The target was a carrier domain-containing protein from Actinomycetes, and the sequence used may represent a single domain of it. Its site was a mostly helical surface with adjoining loops, where exposed hydrophobic side chains lay among polar and charged ones.

Target sequence: MNTVEELCTLISSKITWGRGEEPQQLSPDTPLLEQGLLDSLSIMQIVAALDAQAGIVLPDTEIVAANFRSPQALWGVVENIRAGAAL

Starting minibinder, 94 residues: SEEEIKELMKEFKDEVLNNYASVKSKFKKAGIDLMRVVRALDHLDKDFDSKGLVVIYKALKNGKSKDELEDILKEYFPDEEDEIEETVEVLKSQ

The predicted pose of the binder on its target:
């Protein structure tokens, strides 16, 4: 995972879109929490997918509202973890 | 007032994370690591739902054996039989 746009796609894939509603393309500044796009299952699935698909293991301390407010906010955490993992 | 507005914004921002924290706390009280379970289920079926999560929680809380857990997983994820043994090993290795 090299771009915030790839993260937007991952997040969108874990959102439960409404009945008859197509998944929407997210932007990095989409206000995920304020628009009610995430529920607790979505949080769990995003965290698991970051590990399985990108090798990004979020510490529990990073699973907080500030980091899930938008794709851009979560991307900042992802970048920090990637920098540490690259050695 | 400004403080009332700040509390309302904080309340809206934290609702989904409060729900997540509550589920995590319930699993921990039962001696179960929530995210180990979620990662194992994601590996088995990336489209798993909350019902699958609750079923596995109950099975682990009640001390189901590896064989019993395999039977439960086969019932809920019948198309993933090849990966069920690996999933059970992960779930019981805590």
């Amino acid at each position: 995972m090299n771009t915030v746009e790839e993260l937007c796609t991952l997040i969108s894939s874990k959102i439960t879109w409404g009945r008859g509603e197509e998944p929407q393309q997210l932007s990095p500044d989409t206000p995920l929490l304020e628009q009610g796009l995430l529920d607790s299952l979505s949080i769990m699935q995003i965290v698991a997918a970051l590990d399985a698909q990108a090798g990004i293991v979020l510490p529990d301390t990073e699973i907080v509202a500030a980091n899930f407010r938008s794709p851009q906010a979560l991307w900042g955490v992802v970048e920090n973890i990637r920098a540490g993992a690259a050695l | 007032s400004e403080e009332e507005i700040k509390e309302l914004m904080k309340e809206f921002k934290d609702e989904v994370l409060n729900n997540y924290a509550s589920v995590k706390s319930k699993f921990k009280k039962a001696g179960i690591d929530l995210m180990r379970v979620v990662r194992a289920l994601d590996h088995l079926d990336k489209d798993f739902d909350s019902k699958g999560l609750v079923v596995i929680y109950k099975a682990l809380k009640n001390g189901k054996s590896k064989d019993e857990l395999e039977d439960i997983l086969k019932e809920y994820f019948p198309d993933e039989e090849d990966e069920i043994e690996e999933t059970v090993e992960v779930l019981k290795s805590q």

All structures and binding changes described here came from computation, and none was measured in an experiment.

In the starting model, binder residues Y20 and V23 of helix 2, L34, M35 and V38 of helix 3, and L53 of helix 4 gathered around target M44. On binder helix 1, V16 rested against target L38 and D39, while L17 lay on target L33, I43, I63, V64 and A65. Salt bridges joined binder K24 to target D60 and binder R39 to target D51. Each step mutated the best design so far, the incumbent, and was compared with it.

Step 1 introduced V16T/K24R/V38H, and predicted affinity fell sharply. The original side chains had served separate parts of the site: binder V16 met target L38 and D39, K24 paired with target D60, and V38 leaned on target M44. The variant could not be placed reliably, so its contacts were unknown. Arginine preserved the positive charge, which made the more polar replacements for the two valines the likelier cause, although the step did not separate them.

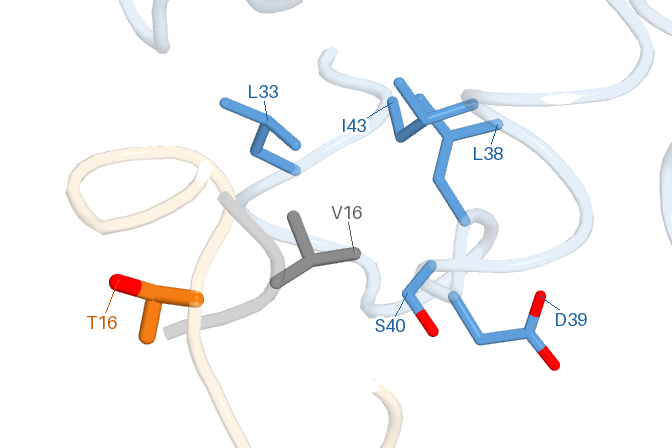
Binder mutation V16T near target L38, D39 and S40, with the old side chain in gray, the new one in orange and target residues in blue. In every panel, a dashed line is a polar contact in that particular model; the text counts only contacts that most of the models share.

Step 2 tried M9F in helix 1, and computed binding went down. The methionine had made no consistent contact with the target, whereas the phenylalanine reached target E34. An aromatic ring may be a poor neighbor for a carboxylate that prefers water, but the added contact did not itself explain the decline.

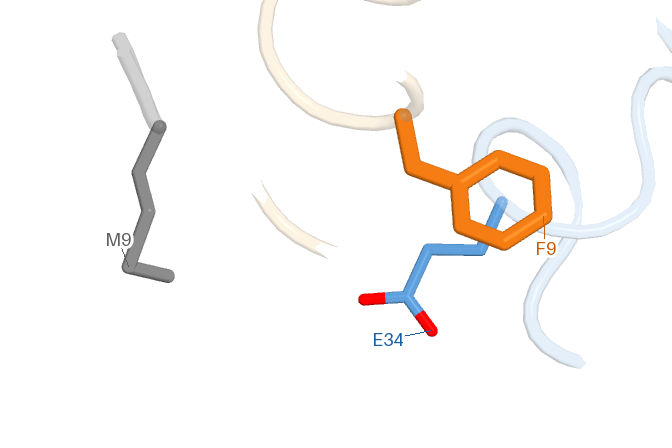
Binder mutation M9F beside target E34.

Step 3, K13R/Y20Q/K46S, was predicted to diminish binding greatly. Binder K13 had only grazed target L33, and K46 had been similarly peripheral at target K14 and Q45. Binder Y20, however, had spread across target I43, M44 and I63. No dependable complex emerged for the variant. Glutamine lacks the broad ring that covered those hydrophobic residues, so Y20Q was a plausible cause, though it was not tested alone.

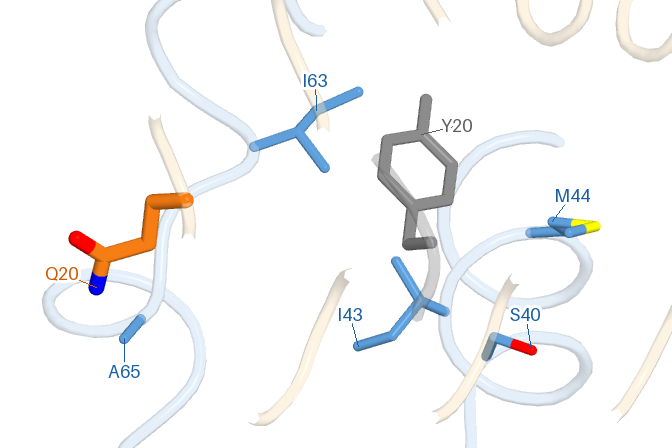
Binder mutation Y20Q with target residues including I43, M44 and I63.

Step 4 combined V16F/L17E/K28E, giving a design expected to be a weaker binder. The pose shifted, and binder F16 lay against target S40, I43 and M44, away from the valine's former partners. Binder E17 kept none of the leucine's contacts, and position 28 stayed off the interface. Elsewhere, binder M35 gained target A48, while D42 lost it and Y20 lost target I43. Putting a charge where leucine had covered a hydrophobic patch probably cost more than the new ring could return.

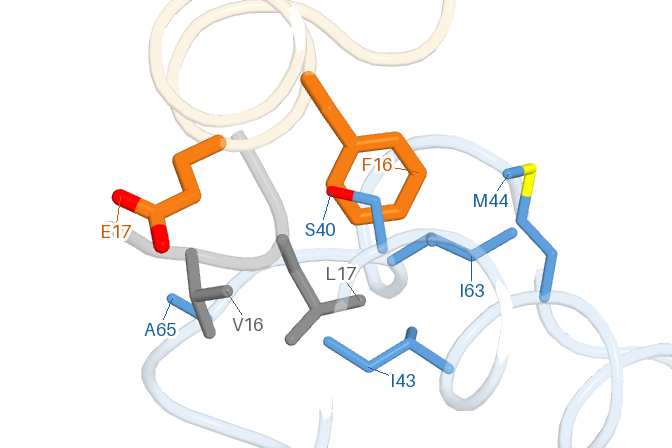
Binder mutations V16F/L17E with target S40, I43, M44, I63 and A65.

With N19A/Y20V/K24Y in step 5, computed binding dropped steeply. Binder N19, in the loop before helix 2, had only brushed target S40, so the other two mutations looked more consequential. Valine offered much less reach than Y20 toward target I43, M44 and I63, and tyrosine at 24 could not form the salt bridge to target D60. This remained an inference, because the variant had no trustworthy pose.

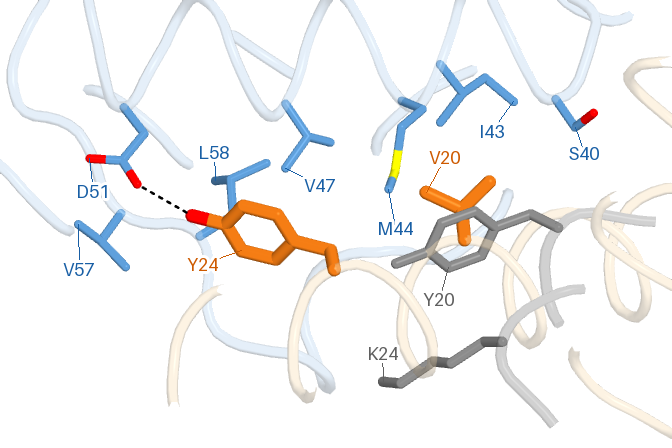
Binder mutations Y20V/K24Y with target residues including I43, M44, V47 and D51.

Step 6 changed the same positions with N19S/Y20S/K24N, and predicted affinity again fell far below the incumbent's. The model did not settle on a bound arrangement. These small polar side chains supplied neither a ring to cover target M44 and I63 nor a positive charge for target D60. As in step 5, both features disappeared together, so their separate costs were unknown.

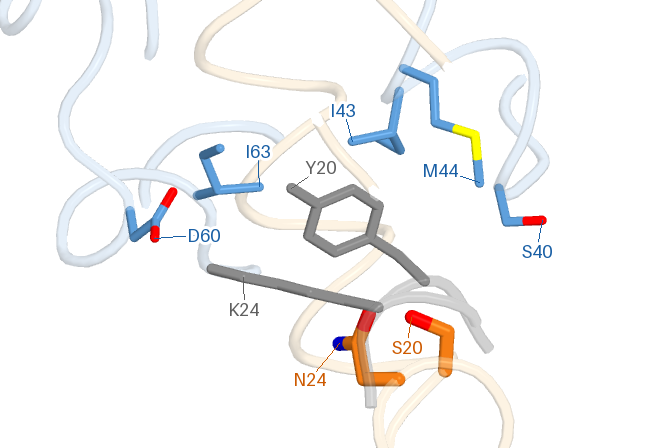
Binder mutations Y20S/K24N near target I43, M44, D60 and I63.

Step 7 made K13Q in helix 1, which was predicted to boost binding. Where the lysine had hardly reached target L33, the glutamine hydrogen-bonded to the backbone of target L38, made a backbone hydrogen bond to target S40, and rested on target I43. A neutral amide can both donate and accept hydrogen bonds, which probably suited this junction of loop and helix.

The pose also moved. Binder F12 gained target S40 and M44, and Y20 exchanged its contact with target I43 for one with target D60. Binder V16 left target D39, and V23 left target M44. The benefit may therefore have come partly from the new seating of the whole binder. The K13Q design became the incumbent.

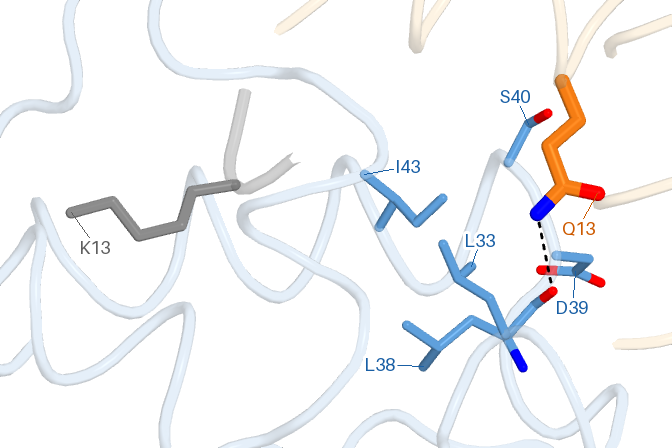
Binder mutation K13Q among target L33, L38, D39, S40 and I43.

Step 8 tested V16Y, and the result was expected to be a much weaker binder. In the incumbent's pose, binder V16 only skimmed target S40, I43 and I63. Tyrosine made fuller contact with target I43, M44 and I63, and binder L53 picked up target M44. However, binder Q13 lost its backbone hydrogen bond to target S40, L17 lost target L33, and R39 lost target A48. The large ring seemed to make its own contacts at the expense of the surrounding fit, a reading also compatible with the phenylalanine in step 4.

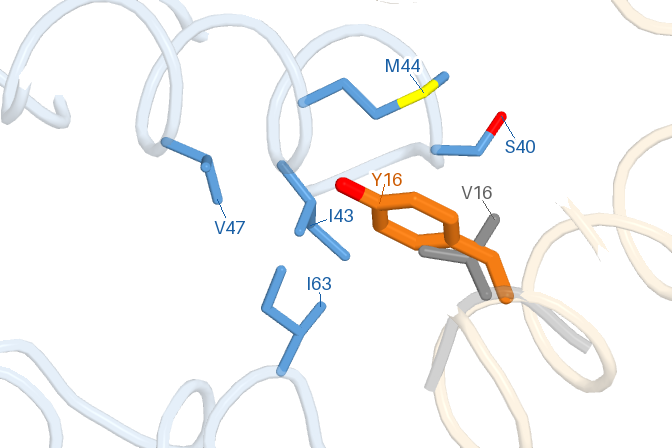
Binder mutation V16Y with target S40, I43, M44, V47 and I63.

Step 9, D49S in helix 4, left computed binding essentially unchanged. Both side chains sat at the very edge of contact with target L41. A hydrogen bond from binder K46 to the backbone of target S13 disappeared without an evident net cost. The charge at position 49 appeared dispensable, and the mutation was not carried forward.

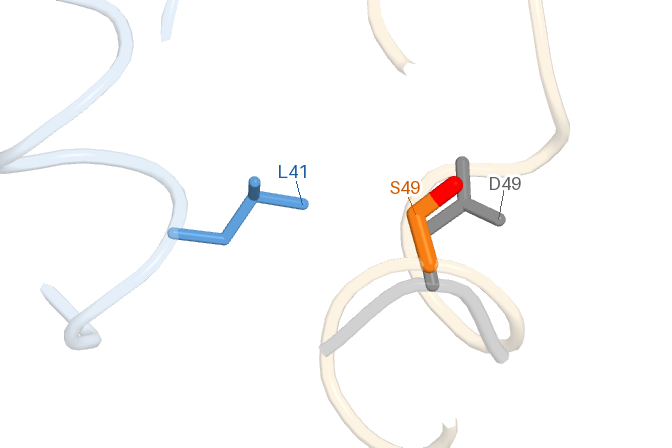
Binder mutation D49S beside target L41.

In step 10, S50P sent predicted affinity down sharply. In the incumbent, this serine of helix 4 hydrogen-bonded to target D39, while the proline variant yielded no reliable complex. Proline has no hydroxyl or backbone amide hydrogen to donate, and it restricts the backbone. Either the missing hydrogen bond or a distorted helix could have accounted for the result.

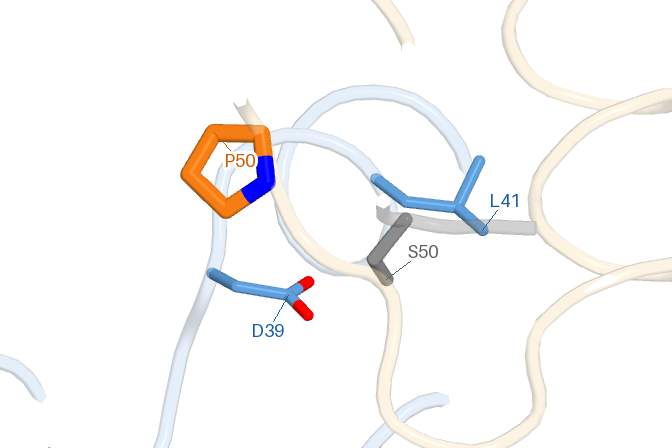
Binder mutation S50P near target D39 and L41.

Step 11 introduced Y20W, and predicted affinity held about level. Tryptophan kept the tyrosine's contacts with target M44, D60 and I63 and added a hydrogen bond to that aspartate. The position evidently had room for a larger aromatic ring. The extra bond brought no clear benefit, perhaps because its partners had to give up water to form it. The incumbent kept Y20.

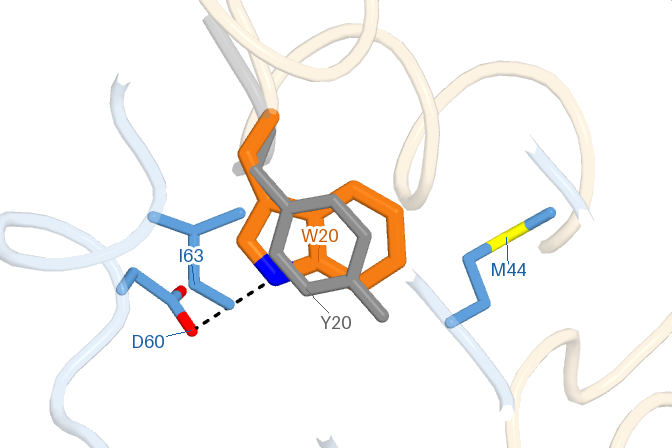
Binder mutation Y20W with target M44, D60 and I63.

Step 12 tried V54A in helix 4, and computed binding went up. Neither valine nor alanine made a persistent contact with the target, and the only contact gained was between binder L17 and target F68. A smaller side chain might have let the binder's helices settle differently, but the contacts did not establish a cause. V54A joined K13Q in the incumbent.

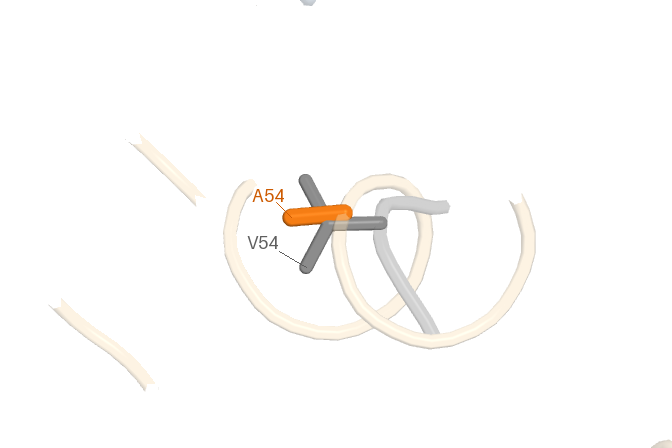
Binder mutation V54A, with no target residue close enough to be drawn.

Step 13, Y20M, was predicted to diminish binding severely. The tyrosine had lain against target M44, D60 and I63, and with methionine the binder could no longer be positioned with confidence. Unlike the earlier combinations, this step removed the ring and changed nothing else. Taken with the tolerance for tryptophan, it suggested that position 20 needed a broad, rigid aromatic surface, for which a flexible hydrophobic chain was no substitute.

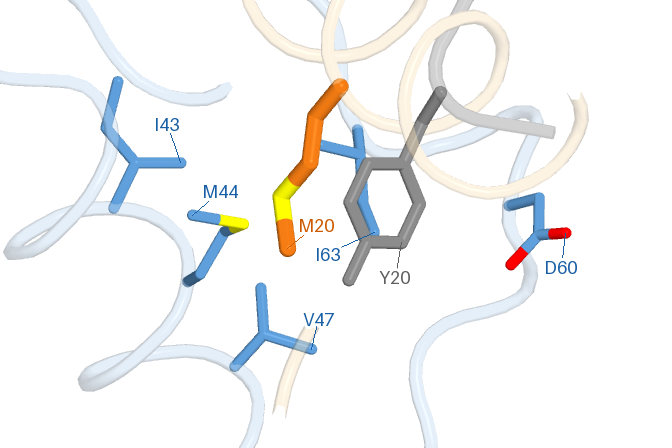
Binder mutation Y20M near target I43, M44, V47, D60 and I63.

Step 14 combined E4K/D42E/D49A, and the variant was expected to be a stronger binder. Binder position 4 remained away from the target, and position 49 still only grazed target L41. On binder helix 3, D42 had by now formed a salt bridge with target K14, which E42 preserved. Binder M35 gained target M44, while Q13 lost target I43 and L53 lost target L41.

The longer glutamate may have reached the lysine more comfortably, and the other two mutations made the binder less negative, which could have helped near the site's acidic residues. No single mutation could be credited. All three passed into the incumbent.

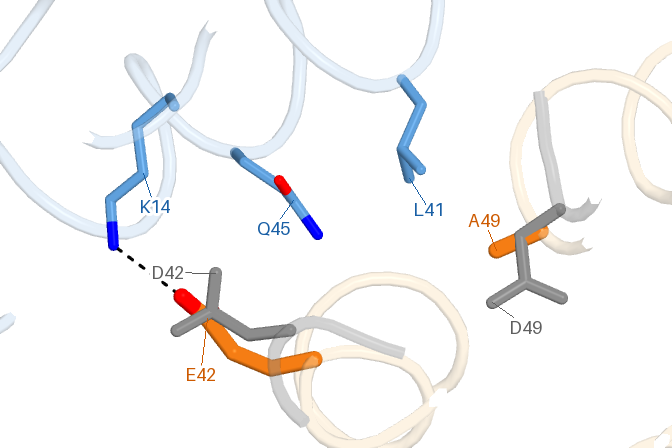
Binder mutations D42E/D49A with target K14, L41 and Q45.

Step 15 made S50L, and predicted affinity fell. Serine had hydrogen-bonded to target D39 and touched target L41, whereas leucine lay against both without the bond. Binder Q13 lost its hydrogen bonds to target L38 and S40, and L17 lost target L33. New contacts from binder Q13, A21 and K46 to target D39, D60 and L41, respectively, apparently did not compensate. Together with step 10, this pointed to a preference for a small hydrogen-bond donor opposite target D39.

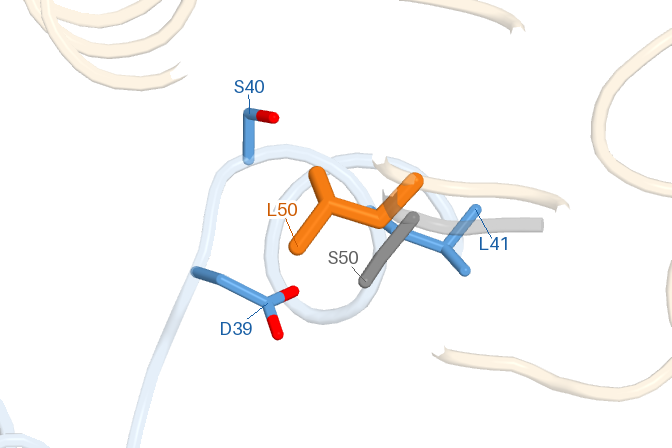
Binder mutation S50L beside target D39, S40 and L41.

Step 16 brought in F12M/M35R/D47N, with little change in computed binding. Binder M12 kept target S40 but lost the phenylalanine's contact with target M44. Binder R35 gave up the methionine's packing against target M44, V47 and A48 for a salt bridge to target D51, and position 47 stayed marginal at target T16. Binder L41 and L53 both gained target L41, binder D45 paired with target R19, and binder K46 lost its bond to the backbone of target S13. Gains and losses may have roughly cancelled, and the incumbent was retained.

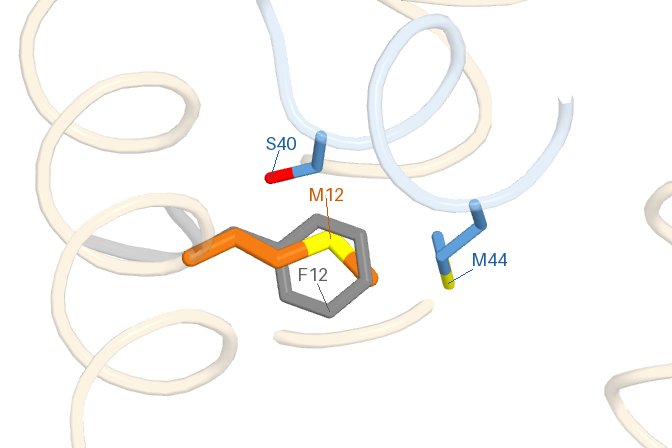
Binder mutation F12M beside target S40 and M44.

The best design overall was the one from step 14, carrying E4K/K13Q/D42E/D49A/V54A. It had a confidently modelled interface and was expected to be a much stronger binder than the starting design.

Final sequence: SEEKIKELMKEFQDEVLNNYASVKSKFKKAGIDLMRVVRALEHLDKDFASKGLAVIYKALKNGKSKDELEDILKEYFPDEEDEIEETVEVLKSQ

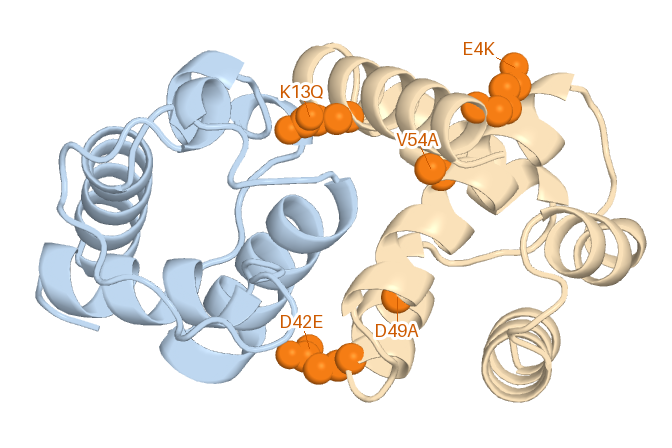
The whole final complex, with the target in pale blue, the binder in pale orange and side chains that differ from the start as orange spheres.

For this target, the predictions favored a hydrophobic center ringed by well-placed polar contacts. Binder F12, Y20, L34, M35 and V38 surrounded target M44, while L17 covered target L33, I43, V64 and A65. Binder position 20 called for an aromatic ring, either tyrosine or tryptophan. At the rim, the favored binder residues were glutamine at 13, bonding to target L38 and S40, and serine at 50, bonding to target D39. Binder K24 and E42 supplied opposite charges for target D60 and K14, and binder K46 met the backbone of target S13, though none of these was tested alone. Away from the interface, alanine was preferred to valine at binder position 54.

The predictions argued against removing the ring at binder position 20, putting bulky aromatics at 9 or 16, and placing proline or leucine at 50. Less certainly, since the evidence came from combined mutations, they disfavored charged or polar replacements for binder L17 and V38. A larger side chain that touched more of the target often brought no gain in computed binding, and it was disfavored where it displaced the hydrogen bonds of binder Q13.